Reading a minibinder's interface with a Mut7-C RNase domain

The surface our binder covers is a stretch of helices, loops and short strands, where nonpolar side chains mingle with lysines and arginines. It belongs to a Mut7-C RNase domain-containing protein from Syntrophobacteraceae. Every structure and outcome here is a computed prediction, with no measured affinity behind it.

The target: MSERPSPEKRFVVDIMLGKVAKWLRILGFDARCLRVDSSAQVTRFREEGRIIVTRRRQWCGSTGVFCLTSNDPSEQLKELIAAVPIRLEELRPLRRCILCNLDLEVLPRDRVFGRVPDFVFETNECFHHCPGCGRIYWPGTHLVRMVERMRRELNWSG

The starting binder, with 76 residues and three helices: SDFAILAEALIDIMEVVDDLIDEDVPVPEALRRLGRLVPRLVRRAARRSPEAGEIVAEIGEVYAQQLIDYDERRRR

In silico complex, binder last:
């Protein structure tokens, strides 16, 4: 799944919608999160081909701008899904740093030792990292292994 | 749509993780709760599309990684 090219849709998400930006990054989309407070910014981001997501009414009605009305993050996600068509084949989980919005890069296993919990290191062969903040990521399927290991080590708690 | 099913799973996972962080739940317990929730969401999504099921599983792993990273930073 993570071998496919980066998603083509790119976003600018107004800072008041930080959880929306996080969700988009989790799905693999380039999603800049910043204050959108001038028409010059709106024009520039639109010309860059970015989809603009905001709650500020003054930008509503502009081409390429999607306005969300709710204060609740769950409702905000529902509004976004209704407004911006996204297909499953566009999604690239674990391809982007959720903090820095940078593409993740492969990190050789011999550089990971001591930088993640031992059980993560022991159960994974491939790692990625953010070149900006250094945060390390690893492929899916380890959740089940972590739960099973914790049950064995916490035998009495089930 | 298939994406709508995925969005429902995302919301469920997000709400659980947010609650666990807000309540300062120990990371082993938080991972245990995710370990019960995520497989159910994967099976539900997979009935509609095997691809959707795989994506829900990967999203669950991303949130598990955030909990581990949160725990690591707190201990430093």
């Amino acid at each position: 799944m993570s071998e496919r090219p980066s998603p083509e849709k790119r976003f600018v998400v107004d800072i008041m919608l930080g959880k929306v930006a996080k969700w988009l990054r989790i799905l693999g989309f380039d999603a800049r999160c910043l204050r959108v407070d001038s028409s010059a910014q709106v024009t520039r981001f639109r010309e860059e081909g970015r989809i603009i997501v905001t709650r500020r009414r003054q930008w509503c009605g502009s081409t390429g701008v999607f306005c969300l009305t709710s204060n609740d993050p769950s409702e905000q996600l529902k509004e976004l899904i209704a407004a911006v068509p996204i297909r499953l084949e566009e999604l690239r989980p674990l391809r982007r740093c959720i903090l820095c919005n940078l593409d993740l890069e492969v990190l050789p296993r011999d550089r990971v030792f001591g930088r993640v919990p031992d059980f993560v290191f022991e159960t994974n062969e491939c790692f990625h990292h953010c070149p900006g903040c250094g945060r390390i990521y690893w492929p899916g399927t380890h959740l089940v292994r972590m739960v099973e290991r914790m049950r064995r080590e916490l035998n009495w708690s089930g | 749509s298939d994406f709508a099913i995925l969005a429902e799973a995302l919301i469920d996972i997000m709400e659980v993780v947010d609650d666990l962080i807000d309540e300062d739940v120990p990371v082993p317990e938080a991972l245990r709760r995710l370990g019960r929730l995520v497989p159910r969401l994967v099976r539900r999504a997979a009935r509609r599309s095997p691809e959707a099921g795989e994506i829900v599983a990967e999203i669950g792993e991303v949130y598990a990684q955030q909990l581990i990273d949160y725990d690591e930073r707190r201990r430093r």

Each round makes substitutions in the incumbent, the best binder so far, and is judged against it.

Round 1. Any binding penalty from Q65A? Prediction: yes, a large one. On helix 3, Q65 lies against the target's W138 and hydrogen-bonds to its backbone. Alanine's side chain cannot make that bond, and no reliable pose emerges.

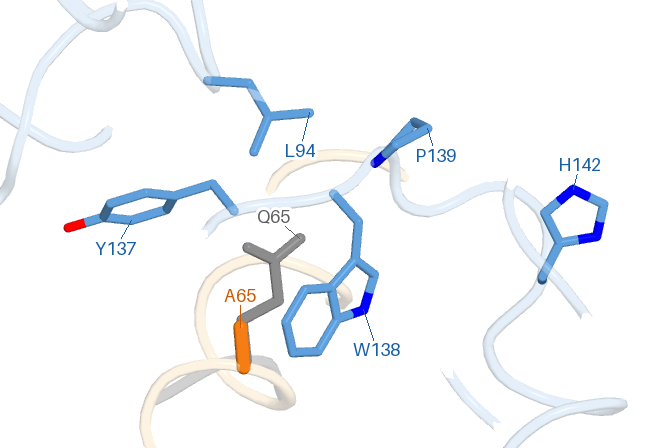
Q65A near target W138 and P139, with the old side chain gray, the new one orange and target residues blue. Each close-up shows one of several predicted models, with close polar atoms joined by dashes; the text follows the consensus of the predictions, so the two can differ.

Round 2. Briefly: Q65V and binding? Prediction: impairs it severely. Valine offers more nonpolar surface than alanine, but again the binder cannot be placed confidently. This design seems to need a polar anchor at the target's W138.

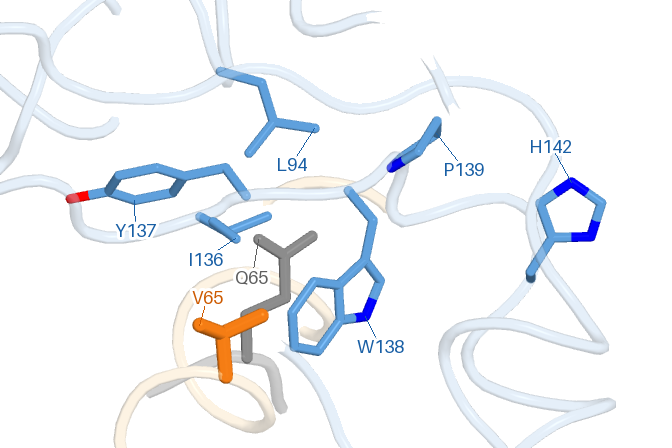
Q65V near target Y137, W138 and P139.

Round 3. Good or bad for binding: P28D, E61S and I68V? Prediction: neither. E61 meets the target's loop from G140 to L143, whereas S61 hydrogen-bonds to W138 and the P139 backbone. Shortening I68 keeps target P117 but gives up F119, W138 and M146. Position 28 only grazes the target either way. Gains and losses may cancel.

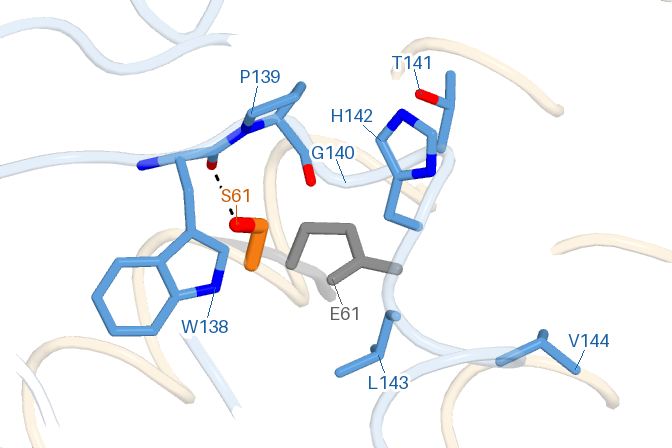
E61S beside target W138, P139 and G140.

Round 4. Are E61Y, V62I and D69A likely to harm binding? Prediction: yes, likely harmful. Y61 spreads across the target's W138 loop, I62 trades target I26 and L94 for I98, and A69 forfeits the salt bridge to target R135. Any of them could be responsible.

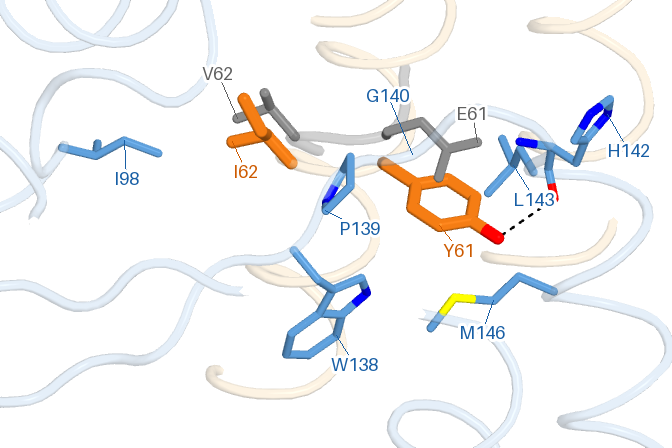
E61Y and V62I with target I98, W138 and H142.

Round 5. Is the variant with I11A, E61S and I68V an improvement or a regression? Prediction: a regression. S61 again bonds to the target's W138 backbone, and V68 again reaches only P117. On helix 1, A11 keeps target S74 but loses L77 and K78. The comparison with round 3 casts suspicion on I11A, although that round also included P28D.

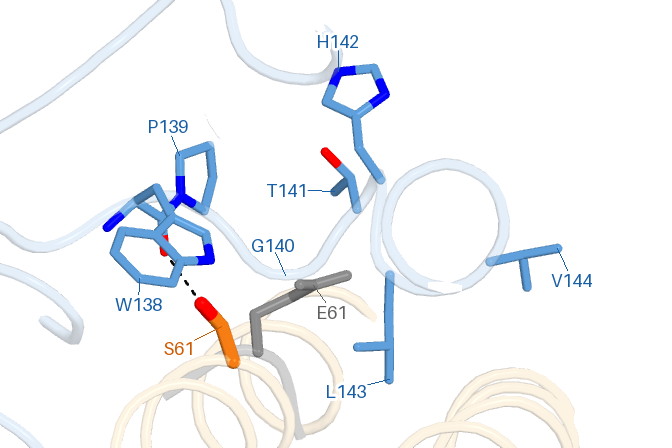
E61S near target W138 and P139.

Round 6. Is binding impaired by V38I? Prediction: yes, impaired. Both side chains sit on helix 2 against the target's L143, so the contacts leave this unexplained. Perhaps the extra carbon fits poorly.

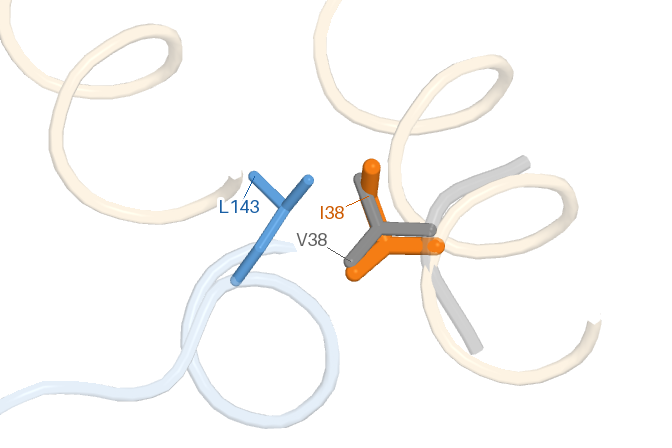
V38I against target L143.

Round 7. Does D18Y carry a binding penalty? Prediction: it does. D18 forms a salt bridge with the target's K19, which neutral tyrosine cannot do. The binder adopts another pose, with Y18 against target L99 and R135, suggesting that the charge pair helps position helix 1.

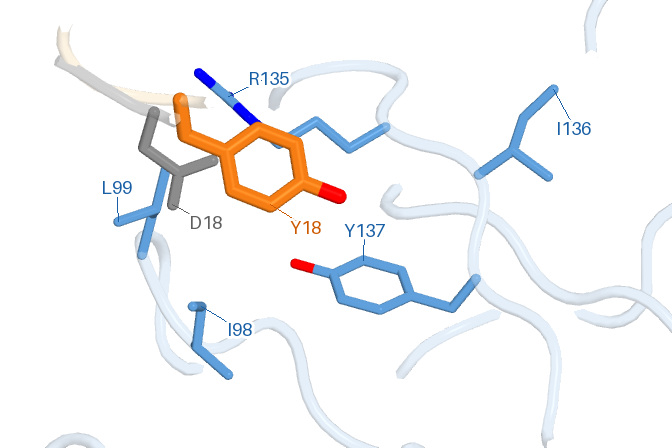
D18Y near target L99 and R135, with the old binder overlaid on the new pose.

Round 8. In brief, what does I59R do to binding? Prediction: impairs it greatly. I59, on helix 3, just brushes the target's L27, and with arginine no dependable pose appears. A long, charged side chain probably suits these nonpolar surroundings badly.

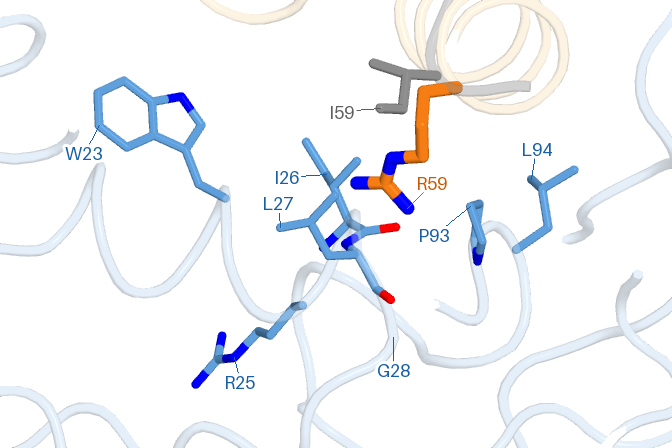
I59R near target I26 and L27, with the variant overlaid on the earlier pose.

Round 9. Good or bad for binding: F3M? Prediction: good. Near the start of helix 1, F3 rests on the target's L27, I81, I86 and L91. Methionine lets go of L27, keeps the others and reaches R87 and L88. Its flexible chain may follow this hydrophobic patch better than a rigid ring. F3M enters the incumbent.

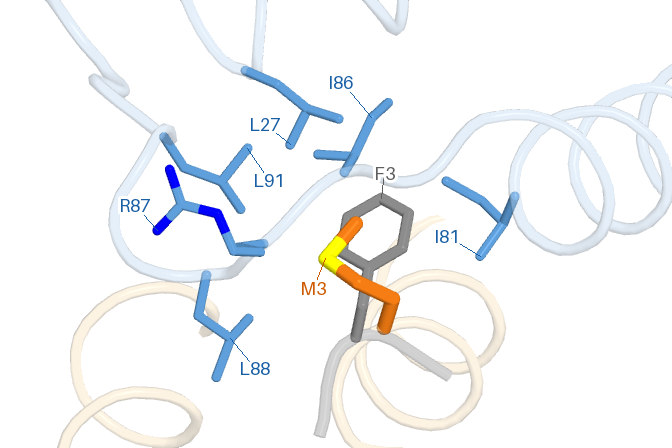
F3M among target L27, I81, I86, L88 and L91.

Round 10. Is E72S likely to be harmful? Prediction: no, likely neutral. Near the end of helix 3, E72 leans on the target's P117, while serine makes no lasting contact. That peripheral touch appears dispensable. The incumbent stands.

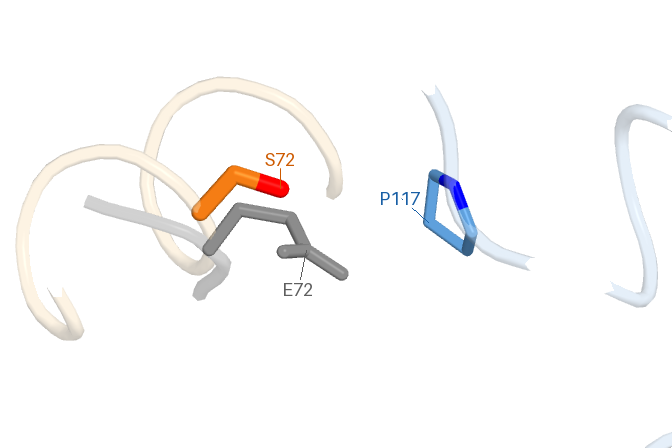
E72S beside target P117.

Round 11. Do A57S, E61S and Q65A together give an improvement or a regression? Prediction: a large improvement. A57 has no steady partner, but S57 hydrogen-bonds to the target's G140 backbone. Position 61 moves from resting on G140 to bonding with W138 and the P139 backbone. A65 loses glutamine's hydrogen bond but still sits against W138.

Why is Q65A tolerated now, after round 1? Plausibly S61 takes over the polar anchor, and smaller side chains let helix 3 settle against the loop. We cannot credit any one substitution, and all three carry forward.

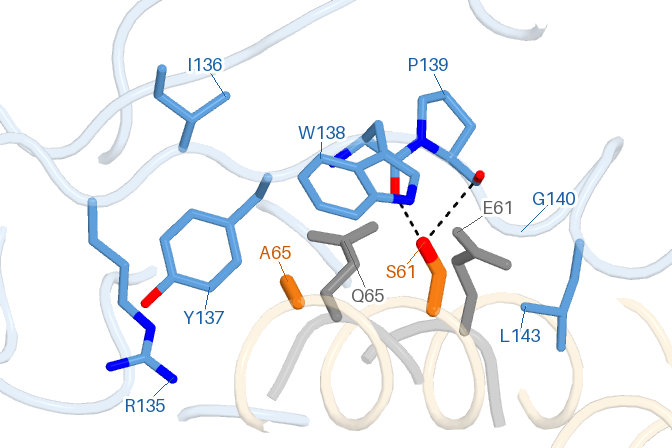
E61S and Q65A along target W138, P139 and G140.

Round 12. Is binding impaired by S57Y, A64G and E72Y? Prediction: yes, heavily. Y57 exchanges the bond to the target's G140 for contact with V144. Position 64 hardly meets the target before or after, but glycine tends to destabilize helices. Y72 gains a hold on target G114 through P117, which evidently cannot rescue the combination.

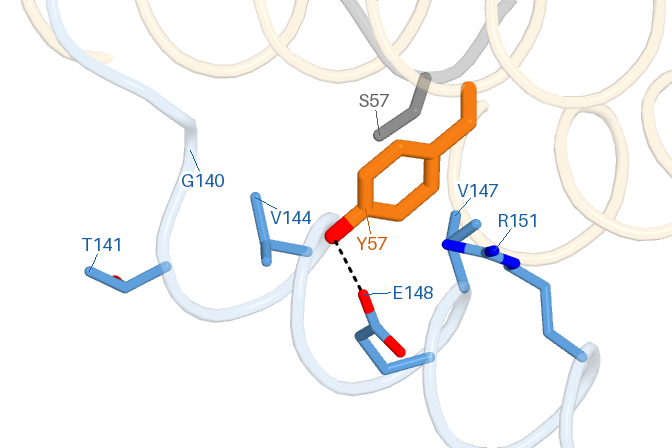
S57Y near target G140 and V144.

Round 13. Any binding penalty from M3I, I59W and Y63E? Prediction: yes, a penalty. I3 keeps the target's I81 and I86 but loses L91. W59 adds target L27 to its contact with I26, while E63 swaps contact with I26 for a salt bridge to K22. Lost packing may outweigh the new charge pair, or tryptophan may be too bulky.

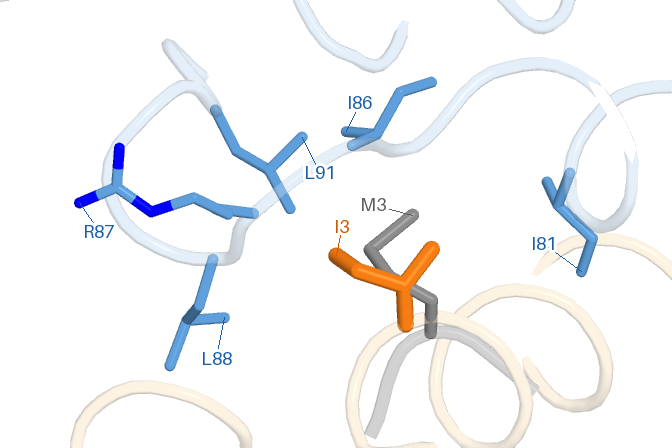
M3I near target I81, I86 and L91.

Round 14. Briefly: S61F and binding? Prediction: impairs it sharply. Phenylalanine touches much of the target between W138 and M146, but sacrifices serine's hydrogen bonds, and binder E58 loses its bond to the G140 backbone. Together with Y61 in round 4, this suggests that broad aromatic contact is a poor substitute for close polar pairing here.

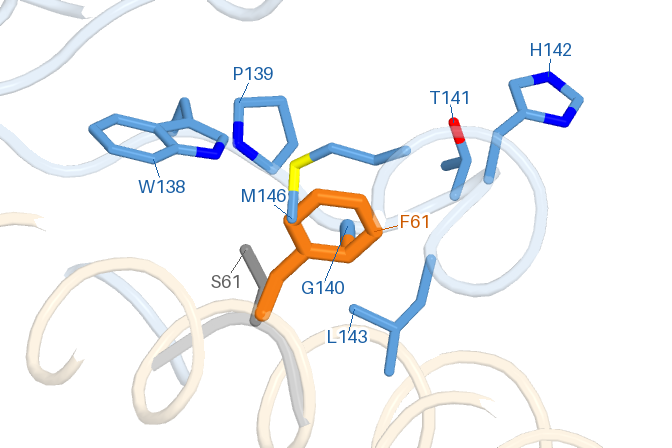
S61F against target W138, P139, H142 and L143.

Round 15. Good or bad for binding: I11Y, L31M and A52I? Prediction: bad. Y11 keeps the target's S74 but loses K78. On helix 2, M31 keeps target M150 and trades F119 for V147. I52 meets target L88 as alanine does, but binder D2 and L6 lose it. Larger side chains may disturb the fit, though we cannot say which.

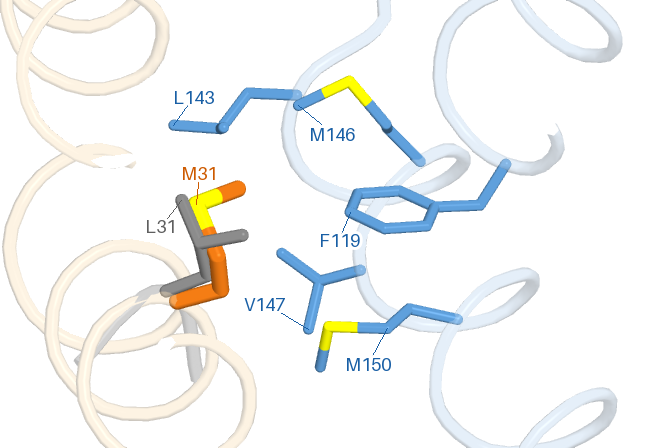
L31M near target F119, V147 and M150.

Round 16. Is R32Y likely to hurt binding? Prediction: no, likely neutral. On helix 2, R32 touches the target's W156, and tyrosine adds R151 and G158. Elsewhere, binder D69 loses its salt bridge to target R135. The extra contact brings no net gain, so R32 stays.

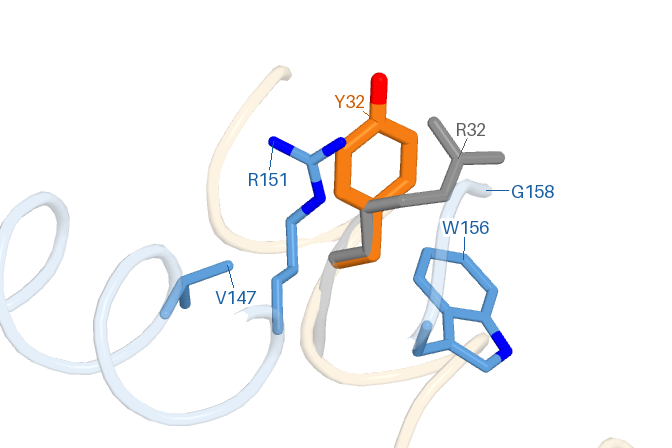
R32Y near target R151, W156 and G158.

Round 17. For binding, is E15A an improvement or a regression? Prediction: neither; it performs on par with the incumbent. Alanine drops helix 1's hydrogen bond to the target's S74, a bond that may be worth little in competition with water. E15 remains.

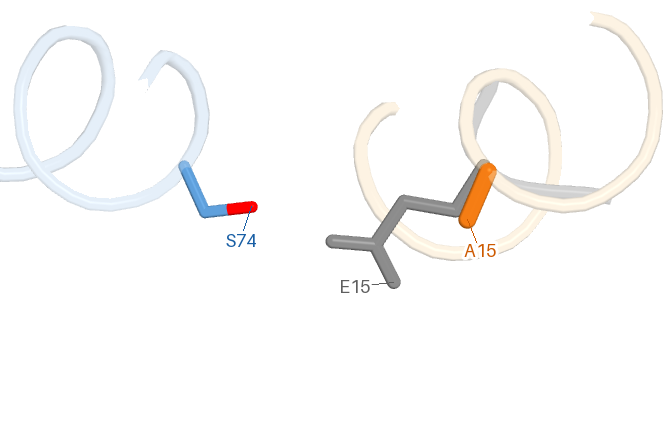
E15A beside target S74.

Round 18. Is binding impaired by D69E? Prediction: no, it is preserved. The longer acid still touches the target's R135 but no longer forms the salt bridge. As in round 16, that bridge looks optional. D69 is retained.

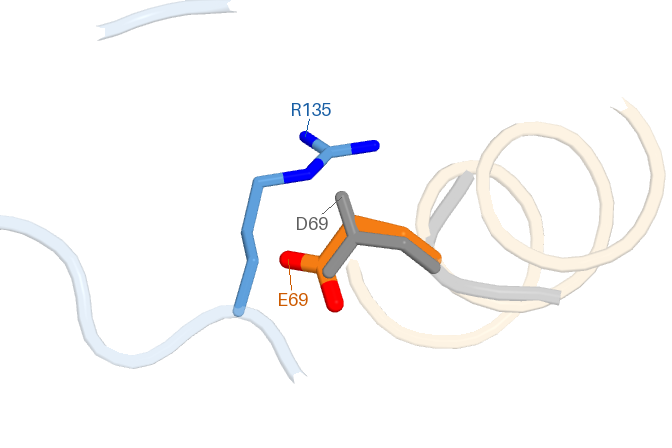
D69E beside target R135.

Round 19. Any binding penalty from M14D? Prediction: none; it is a bonus. On helix 1, the incumbent's M14 only skims the target's K19 and S74. Aspartate forms salt bridges with K19 and K22 and hydrogen-bonds to W23. A short acid appears to suit the paired lysines and tryptophan's ring NH better than a nonpolar chain does. M14D is kept.

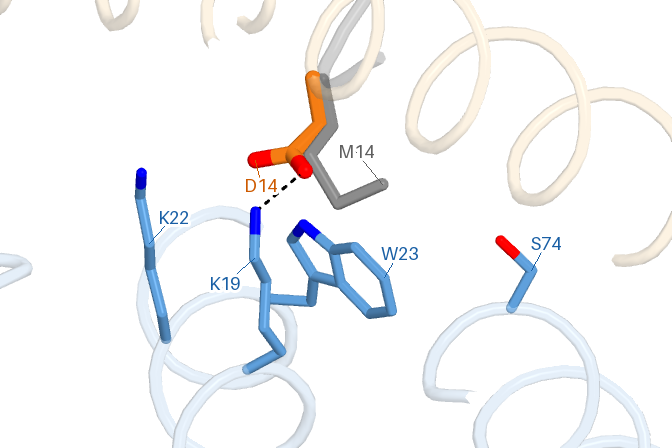
M14D among target K19, K22 and W23.

The best design overall combines F3M, M14D, A57S, E61S and Q65A. It has a confidently modelled interface and is predicted to bind far better than the start.

Its sequence: SDMAILAEALIDIDEVVDDLIDEDVPVPEALRRLGRLVPRLVRRAARRSPEAGEIVSEIGSVYAAQLIDYDERRRR

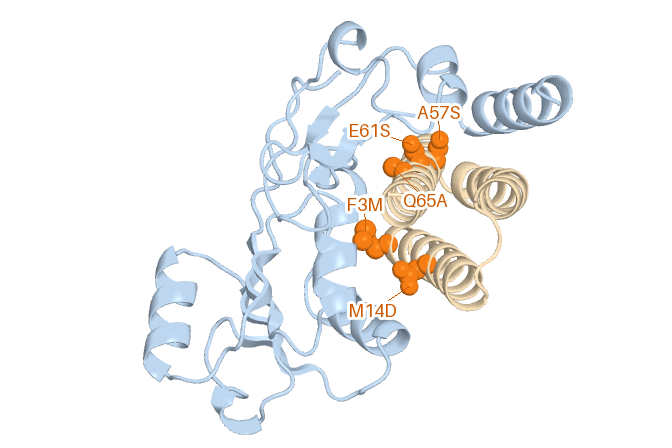
The final complex, with the target pale blue, the binder pale orange and side chains that differ from the start as orange spheres.

So what does this target want? At its loop from W138 to G140, the predictions favor small side chains on helix 3: serines at binder positions 57 and 61 for hydrogen bonding, accompanied by alanine at 65. At the target's K19, K22 and W23, they favor acids, D14 and D18. On the hydrophobic patch of I81, I86 and L91, they favor flexible methionine at binder position 3. Nonpolar binder residues I11, L31, V38, I59 and I68 are worth keeping, though only 38 and 59 are tested alone.

The predictions argue against aromatics at binder positions 18 and 61, arginine at 59, isoleucine at 38, and removing Q65 without another anchor on the loop. Positions 15, 32, 69 and 72 tolerate the single substitutions tried. Throughout, the predictions favor matching the local chemistry over simply touching more of the target.